Mutations in a minibinder against the phosphohistidine phosphatase SixA

The target is the phosphohistidine phosphatase SixA from Verrucomicrobiota.

Target sequence: MRLYFLRHSAALDGPDDALRPLSPEGRQQARKLARFLKRGGISFDLAFTSPLVRARETLDLVLPITNAAAPIKPQVTSALLNETSATQFANWLARLPQTAGHVLLVGHEPTLSERVRRLLGLLNEEALELRKGAIACVRTENLRSGSLKFLVTPKLLGAGRTPP

Starting binder sequence: MKLEELLKFADDGYDSEDLYEDLMYGISNPNDPYAEKHAKELFKMYGFTPEQRKQGLKFFKKARKEVRKKQKQ

Computed backbone of the complex, before any changes:
Amino acid sequence: MRLYFLRHSAALDGPDDALRPLSPEGRQQARKLARFLKRGGISFDLAFTSPLVRARETLDLVLPITNAAAPIKPQVTSALLNETSATQFANWLARLPQTAGHVLLVGHEPTLSERVRRLLGLLNEEALELRKGAIACVRTENLRSGSLKFLVTPKLLGAGRTPP
Amino acid sequence: MKLEELLKFADDGYDSEDLYEDLMYGISNPNDPYAEKHAKELFKMYGFTPEQRKQGLKFFKKARKEVRKKQKQ
């Protein structure tokens, strides 16, 4: 199984944290990532998001591009909130269908990096960090440990301006 | 001003379909309190001049007012 840990893209500031939407930059970050993944032949069998608006919007921009040929419905889960403990997340992850090959998970810092580091056996909290709009791909056989296949940031994809 | 004229304000390096989608999202949700802030940042990111940003915001507000009017019918 390959797990794709995507930190939601850049969001607008505002008084109600749960309702903060993506910024225009954040929407372009998500589209450029989705186009990059599609060019790499990546599509998803399952996709999950936290209930926060900025995470849901990130997933809503990604899936129509990556999964254009094989559409799937996004699933909302509290397991991707920062309030969810490492143990609760591990238990939730263990319930995923073992037949799923590619699973997208849209969440938040600091817990998203903590989940990735736990799978990689990394004890140093500074060893790996996900910037807004960054994605890490972890290959795992047992959902308890795995190997990092790639980590990509929006800067590497030319987020912001896209010359012809 | 027509929407098509507004879309032509974007810098050459930007996808006009992405701009259209982001504009229409804000127009179609006329009661969203974030929509005007989003539109202002959208126009700056797409390279609108200060005058073009004024024209764009005027169009945006007018279009949202018309959507609100239809929702009350």

All structures and binding outcomes here are computed predictions, not measurements.

The starting design serves as the reference for Y14V/E41I. Binder Tyr14, in a loop, rests against target Arg161, and Glu41, in helix 3, against target Pro24. In this variant, predicted recognition of the target is far poorer than in the reference. No reliable pose emerges, so neither mutation can be singled out.

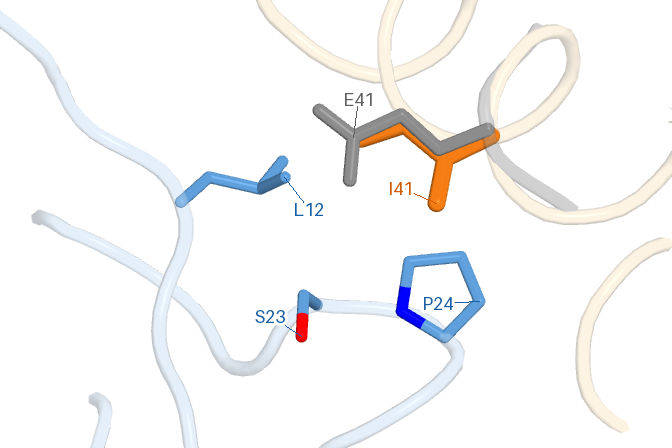
E41I overlaid on the earlier pose near target Leu12, Ser23 and Pro24, with the old side chain gray, the new one orange and target residues blue. Each close-up shows one of several predicted models, with close polar atoms joined by dashes; a bond that most other predictions lack is treated as absent in the text.

Y34D/E41R changes helix 3, where binder Tyr34 lies against target Leu12, Gly14 and Pro21, and Glu41 against Pro24. Introduced into this binder, the pair is a large setback for predicted binding. The model cannot place the variant with confidence. A short, charged aspartate may suit the largely nonpolar patch under Tyr34 poorly, though Arg41 could also be responsible.

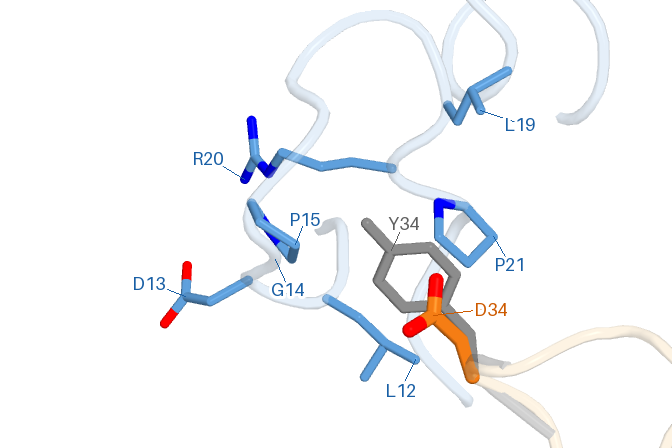
Y34D overlaid on the earlier pose, with target Leu12, Gly14 and Pro21.

Y34E/H38F alters the same tyrosine along with binder His38, which sits a turn later against target Leu12, Ser23, Pro24 and Arg27. Evaluated for binding, the pair is predicted to hurt it severely. Again there is no dependable pose. Both acids tried at position 34 accompany a collapse, which suggests that negative charge is unwelcome there, but leaves the effect of Phe38 open.

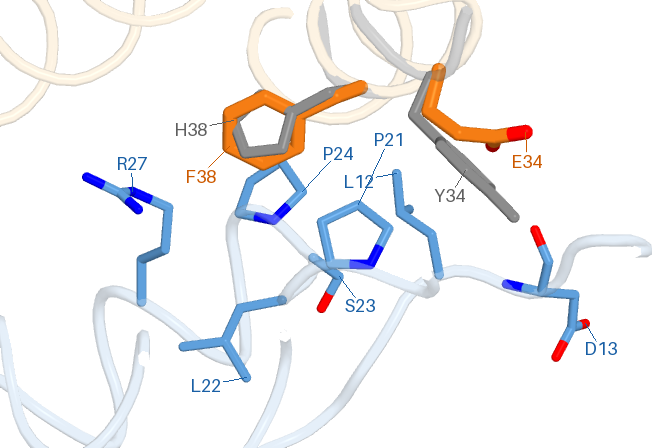
H38F and Y34E overlaid on the earlier pose, with target Leu12, Pro21, Pro24 and Arg27.

E21R/Y46W replaces binder Glu21, which forms a salt bridge from helix 2 to target Arg31, and Tyr46, which only grazes target Gln28 from helix 3. Modelled recognition is about equal to that of the reference, which stays in place. Binder Arg21 just brushes target Arg31, and Trp46 skims target Gln28, Arg161 and Thr162. Binder Lys37 and Met45 pick up contacts with target Leu12 and Gly160, respectively. The Glu21 bridge appears dispensable, perhaps because binder Asp18 and Asp22 also pair with that arginine.

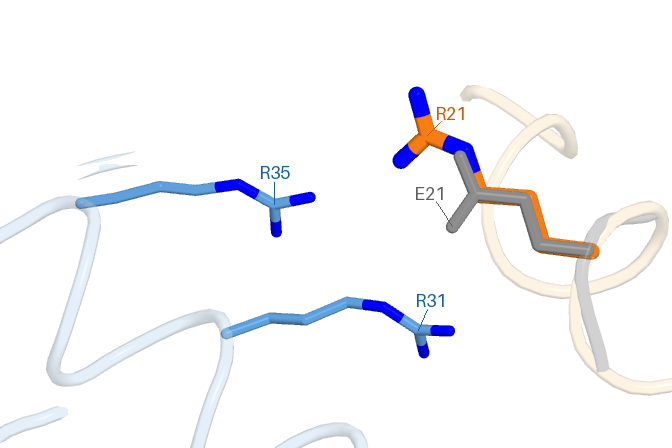
E21R beside target Arg31 and Arg35.

D18L/Y25N changes helix 2. Binder Asp18 forms salt bridges with target Arg31 and Arg35 and a hydrogen bond with Gln28, while binder Tyr25 hydrogen-bonds to target Glu57. The pair is a major setback for computed binding and yields no trustworthy pose. Leucine cannot balance the arginines' charge, and asparagine may be too short to reach the glutamate; either loss could matter.

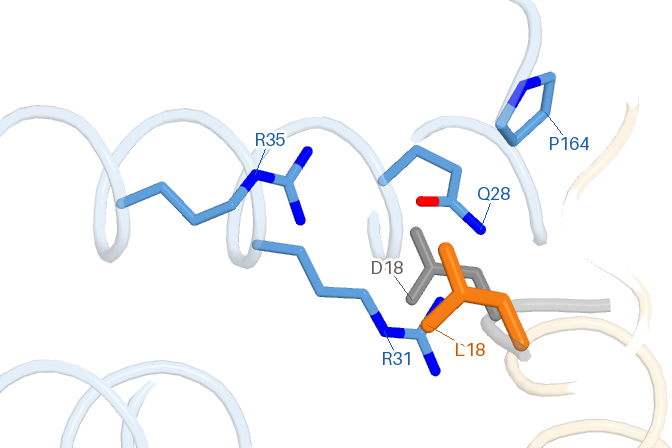
D18L with target Gln28, Arg31 and Arg35.

In K37H/L42Y, both mutations fall in helix 3, where binder Lys37 hydrogen-bonds to the backbone of target Asp13 and Leu42 rests on target Pro24. They are predicted to hurt binding badly, and the complex has no settled arrangement. Tyrosine may crowd the space beside the proline, although histidine's shorter reach is another possible cause.

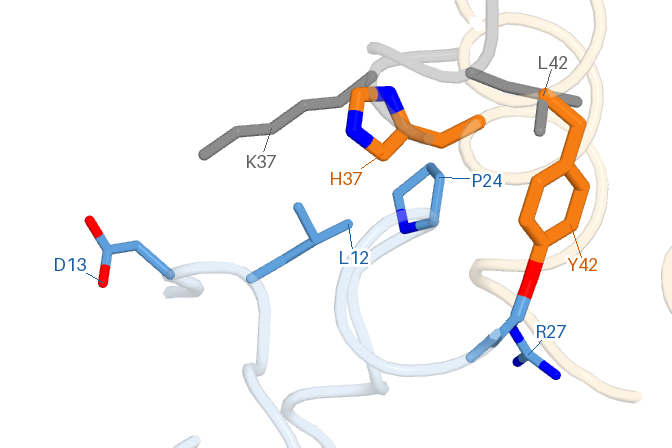
L42Y and K37H with target Leu12, Asp13, Pro24 and Arg27.

H38F/M45L also changes helix 3. Binder His38 touches target Leu12, Ser23, Pro24 and Arg27, and Met45 touches target Pro24, Glu25 and Gln28. Predicted recognition is greatly improved, and this variant becomes the reference. Phe38 covers target Leu12, Pro24 and Arg27, while Leu45 keeps only Pro24. Binder Tyr25 now packs against target Arg27 and Glu57, and Tyr34 reaches target Pro15. A nonpolar ring probably suits the leucine and proline better than histidine does, though Leu45 may share the credit. The earlier Y34E/H38F collapse now points toward Glu34.

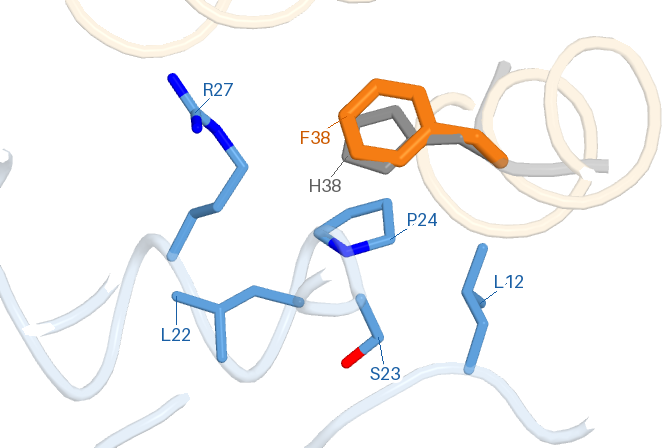
H38F with target Leu12, Ser23, Pro24 and Arg27.

With both mutations carried forward, D22E/K37Y alters binder Asp22, which bridges from helix 2 to target Arg27 and Arg31, and Lys37, which touches target Leu12 and the Asp13 backbone. The pair is a large setback for modelled binding, leaving no credible pose. Glutamate keeps the charge, so its extra length may misplace the carboxylate, or the bulky Tyr37 may be at fault.

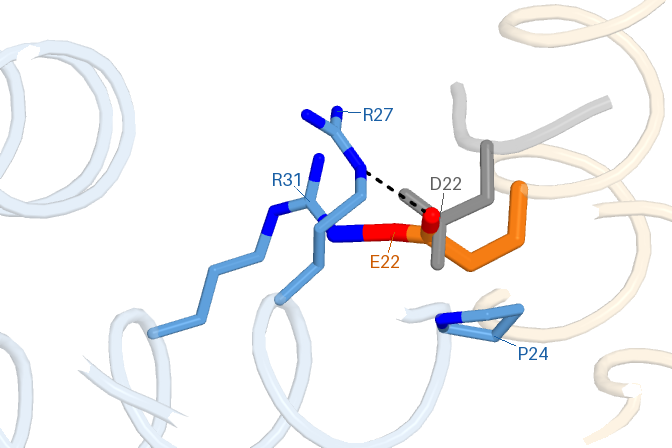
D22E with target Pro24, Arg27 and Arg31.

G13K/D22G combines a change at binder Gly13, a loop residue without steady target contact, with removal of the Asp22 side chain that pairs with target Arg27 and Arg31. This is predicted to hurt binding severely, and no reliable complex results. Glycine cannot form those salt bridges and tends to weaken helices, though the loop may also need its own glycine.

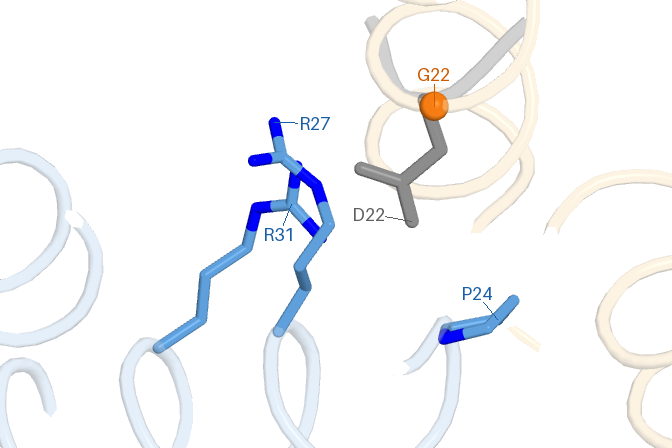
D22G overlaid on the earlier pose, with target Pro24, Arg27 and Arg31.

Y20R/F38H changes binder Tyr20, in helix 2 with no lasting target contact, and restores histidine where Phe38 meets target Leu12, Pro24 and Arg27. Computed recognition is poorer than in the reference. Binder Arg20 stays clear of the target, and His38 touches target Leu12, Ser23 and Pro24 but not Arg27. The packing recently gained by binder Tyr25 and Tyr34 disappears even though Leu45 remains. This supports a contribution from Phe38, with the caveat that position 20 also changed.

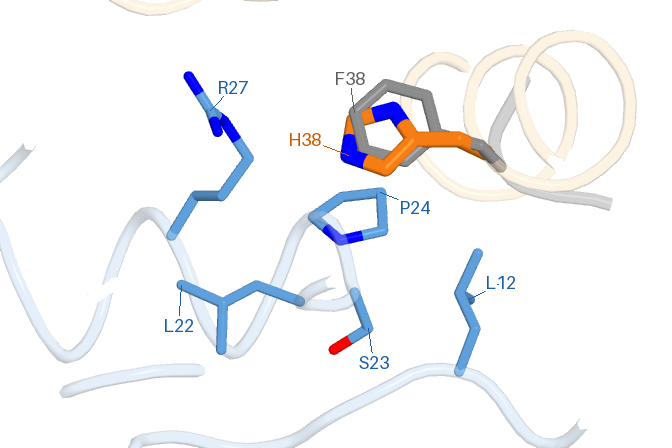
F38H with target Leu12, Ser23, Pro24 and Arg27.

D11Y/Y25H replaces binder Asp11, which forms a salt bridge from its loop to target Arg161, and Tyr25, which contacts target Arg27 and Glu57. The change is about neutral for predicted binding and is not kept. Tyr11 lies against target Pro163 and Pro164, while His25 retains Arg27 but loses Glu57. Binder Asp18 also leaves target Gln28, and Tyr34 leaves Pro15. The lost interactions seem to be minor, or else offset by the new proline packing.

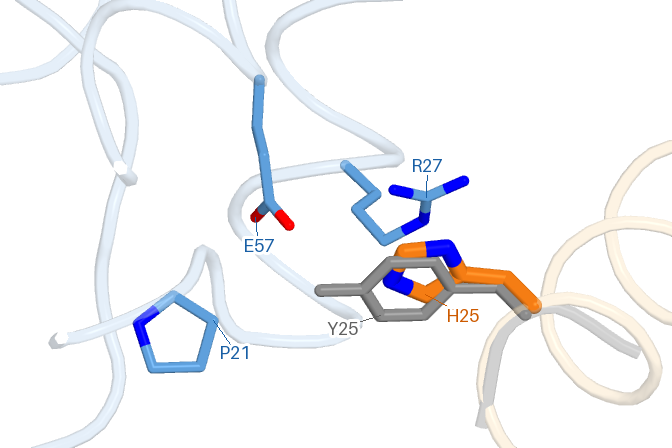
Y25H with target Pro21, Arg27 and Glu57.

D22Q/E41H changes binder Asp22, the partner of target Arg27 and Arg31, and Glu41, which lies on target Pro24. The pair is predicted to hurt binding greatly, with no convincing pose. Longer, uncharged and absent side chains at position 22 have all accompanied steep losses, suggesting that both the charge and the length of aspartate matter. Each came with a second mutation, however.

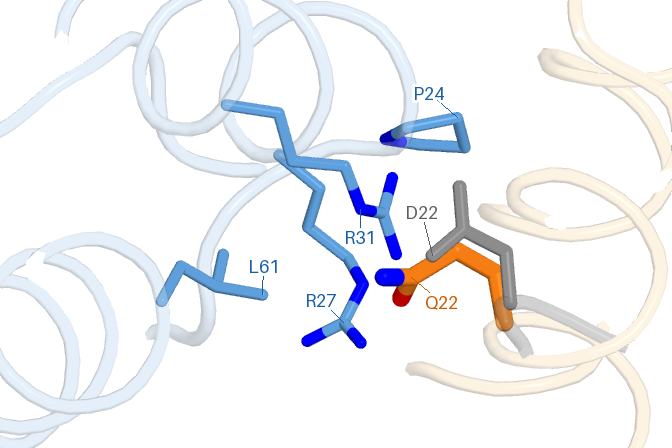
D22Q overlaid on the earlier pose, with target Arg27 and Arg31.

D11T/F38L removes the bridge from binder Asp11 to target Arg161 and the Phe38 ring from target Leu12, Pro24 and Arg27. Modelled recognition is far poorer than in the reference, and the binder's placement is uncertain. Since Asp11 was replaceable earlier, Leu38 is the likelier cause: it is hydrophobic but lacks a broad, flat face.

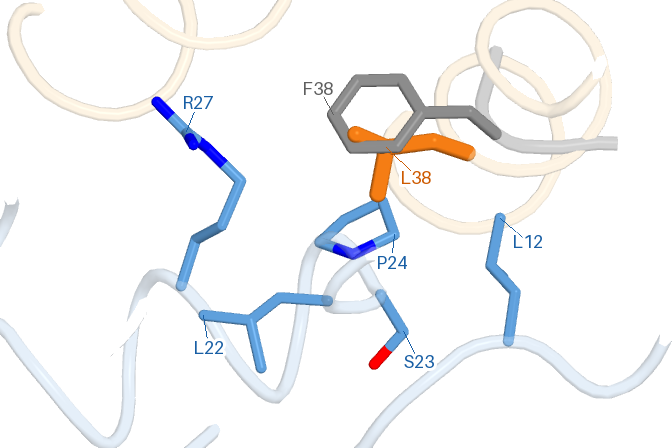
F38L overlaid on the earlier pose, with target Leu12, Pro24 and Arg27.

D11M/Y34L again replaces the Arg161 partner, together with binder Tyr34, which spreads over target Leu12, Gly14, Pro15, Arg20 and Pro21 and hydrogen-bonds to the Pro15 backbone. The pair is roughly neutral for computed binding, so the reference stands. Met11 makes no steady contact, and Leu34 keeps only target Pro21. Binder Asp18 loses its packing on target Gln28, and Lys37 its bond to Asp13. The contacts do not explain why these losses cost so little, but position 34 seems to accept a nonpolar residue more readily than an acid.

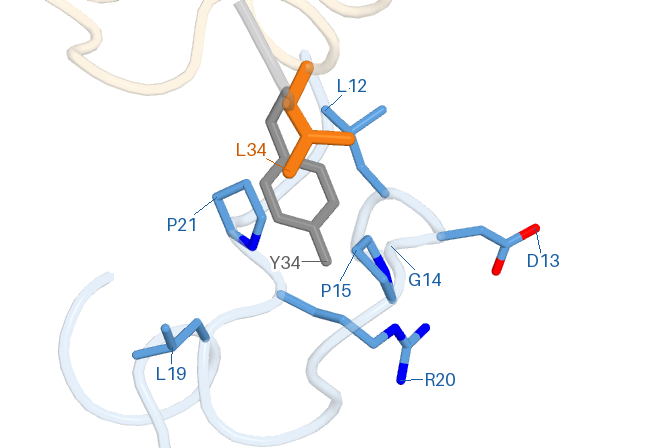
Y34L with target Leu12, Gly14, Pro15, Arg20 and Pro21.

D12E/N31P changes binder loop residues: Asp12 has no steady target contact, and Asn31 just brushes target Leu19. The pair is predicted to help binding and joins the reference. Neither new residue holds a contact, but binder Pro33 now meets target Pro15, and Tyr34 hydrogen-bonds to the backbone of target Asp16. Meanwhile, binder Asp18, Glu21 and Lys37 lose their links to target Gln28, Arg31 and Asp13, respectively. Proline may stiffen the loop leading into helix 3, although Glu12 could also contribute.

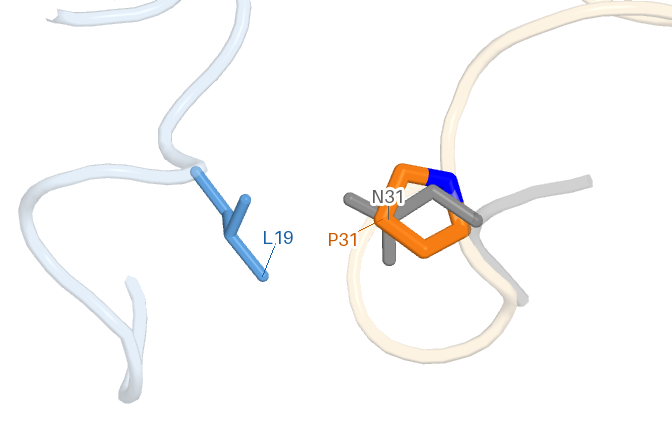
N31P near target Leu19.

E17D/L23I changes binder Glu17 and Leu23, both in helix 2 and without steady target contacts. Predicted recognition about equals that of the reference, which is retained. The new residues also stay off the target, and their similar chemistry probably disturbs little.

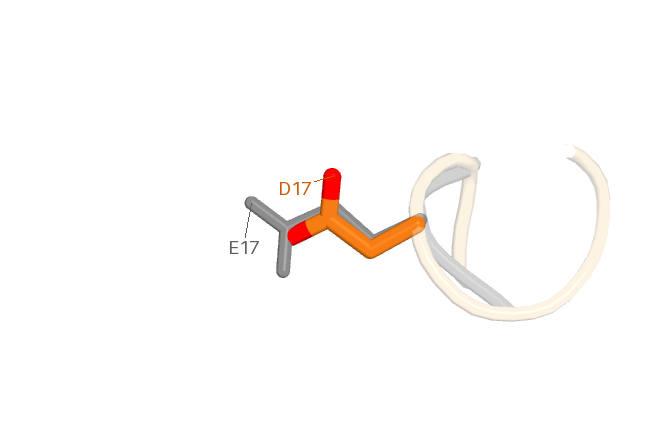
E17D, with no target residue close enough to be drawn.

Y14K/A63K replaces binder Tyr14, now resting on target Pro163, and Ala63, which makes no steady contact from helix 4. The change is about neutral for modelled binding and is not adopted. Neither lysine engages the target consistently, so the tyrosine's contact appears expendable. That shifts suspicion for Y14V/E41I toward Ile41, though the background and the replacement differ.

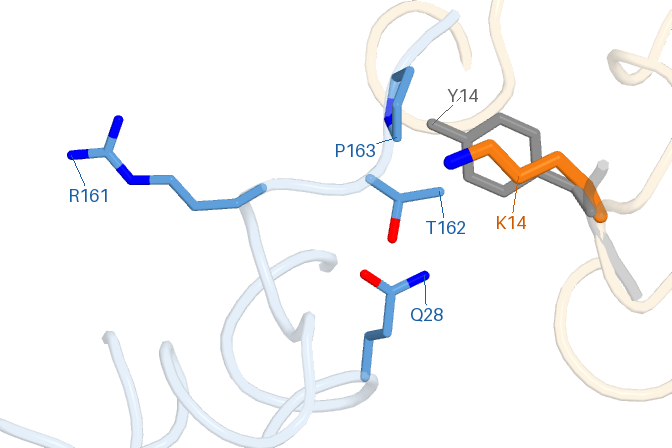
Y14K with target Gln28, Arg161, Thr162 and Pro163.

D18F/F38V alters binder Asp18, which bridges to target Arg31 and Arg35, and Phe38, which now covers target Leu12, Ser23, Pro24 and Arg27. The pair is predicted to hurt binding severely. Phe18 lies against both arginines without salt bridges, and Val38 hardly reaches target Leu12 and Pro24. Binder Glu21 regains its bridge to target Arg31, and Tyr34 trades its backbone bond with target Asp16 for bonds with Gly14 and Pro15. Lost charge pairing and an underfilled hydrophobic patch probably both contribute.

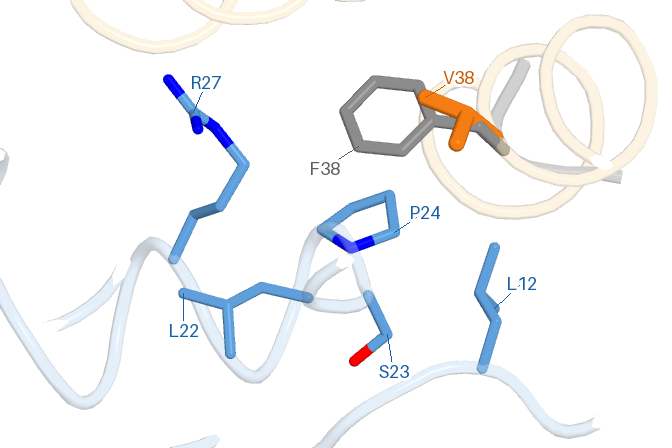
F38V with target Leu12, Ser23, Pro24 and Arg27.

The best design overall carries D12E/N31P/H38F/M45L. It has a confidently modelled interface and is predicted to bind far better than the starting design.

Final binder sequence: MKLEELLKFADEGYDSEDLYEDLMYGISNPPDPYAEKFAKELFKLYGFTPEQRKQGLKFFKKARKEVRKKQKQ

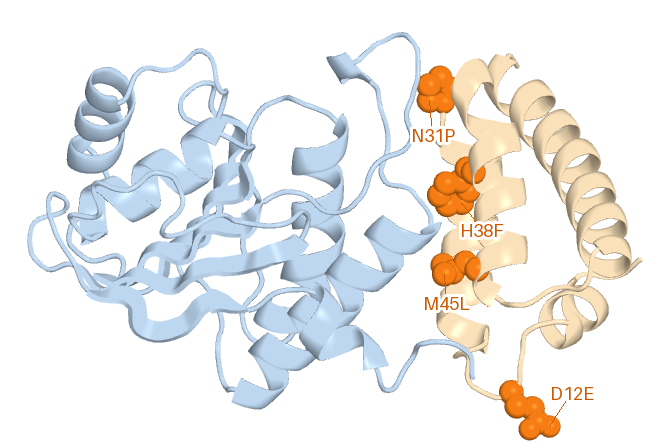
The final complex, with the target pale blue, the binder pale orange and side chains that differ from the start as orange spheres.

The predictions favor a binder that covers target Leu12 and Pro24 with nonpolar surface and offers acids to Arg27, Arg31 and Arg35. On helix 3, they favor phenylalanine at position 38, with Leu42 and Leu45 beside target Pro24. Variants with histidine at 38 fare worse, and those with leucine or valine far worse. Tyr34 covers the target loop from Leu12 to Pro21; leucine is tolerated there, but acids are best avoided. On helix 2, the predictions favor aspartate at both 18 and 22, and a ring at 25 against target Arg27.

Binder Lys37, Glu41 and Leu42 are worth keeping, since every variant that changed them lost heavily in predicted binding. Pro31 and Glu12 are favored together, probably for an indirect effect. Positions 11, 14 and 21 can give up their contacts at little predicted cost. Because all mutations came in pairs, each preference for a single residue remains an inference.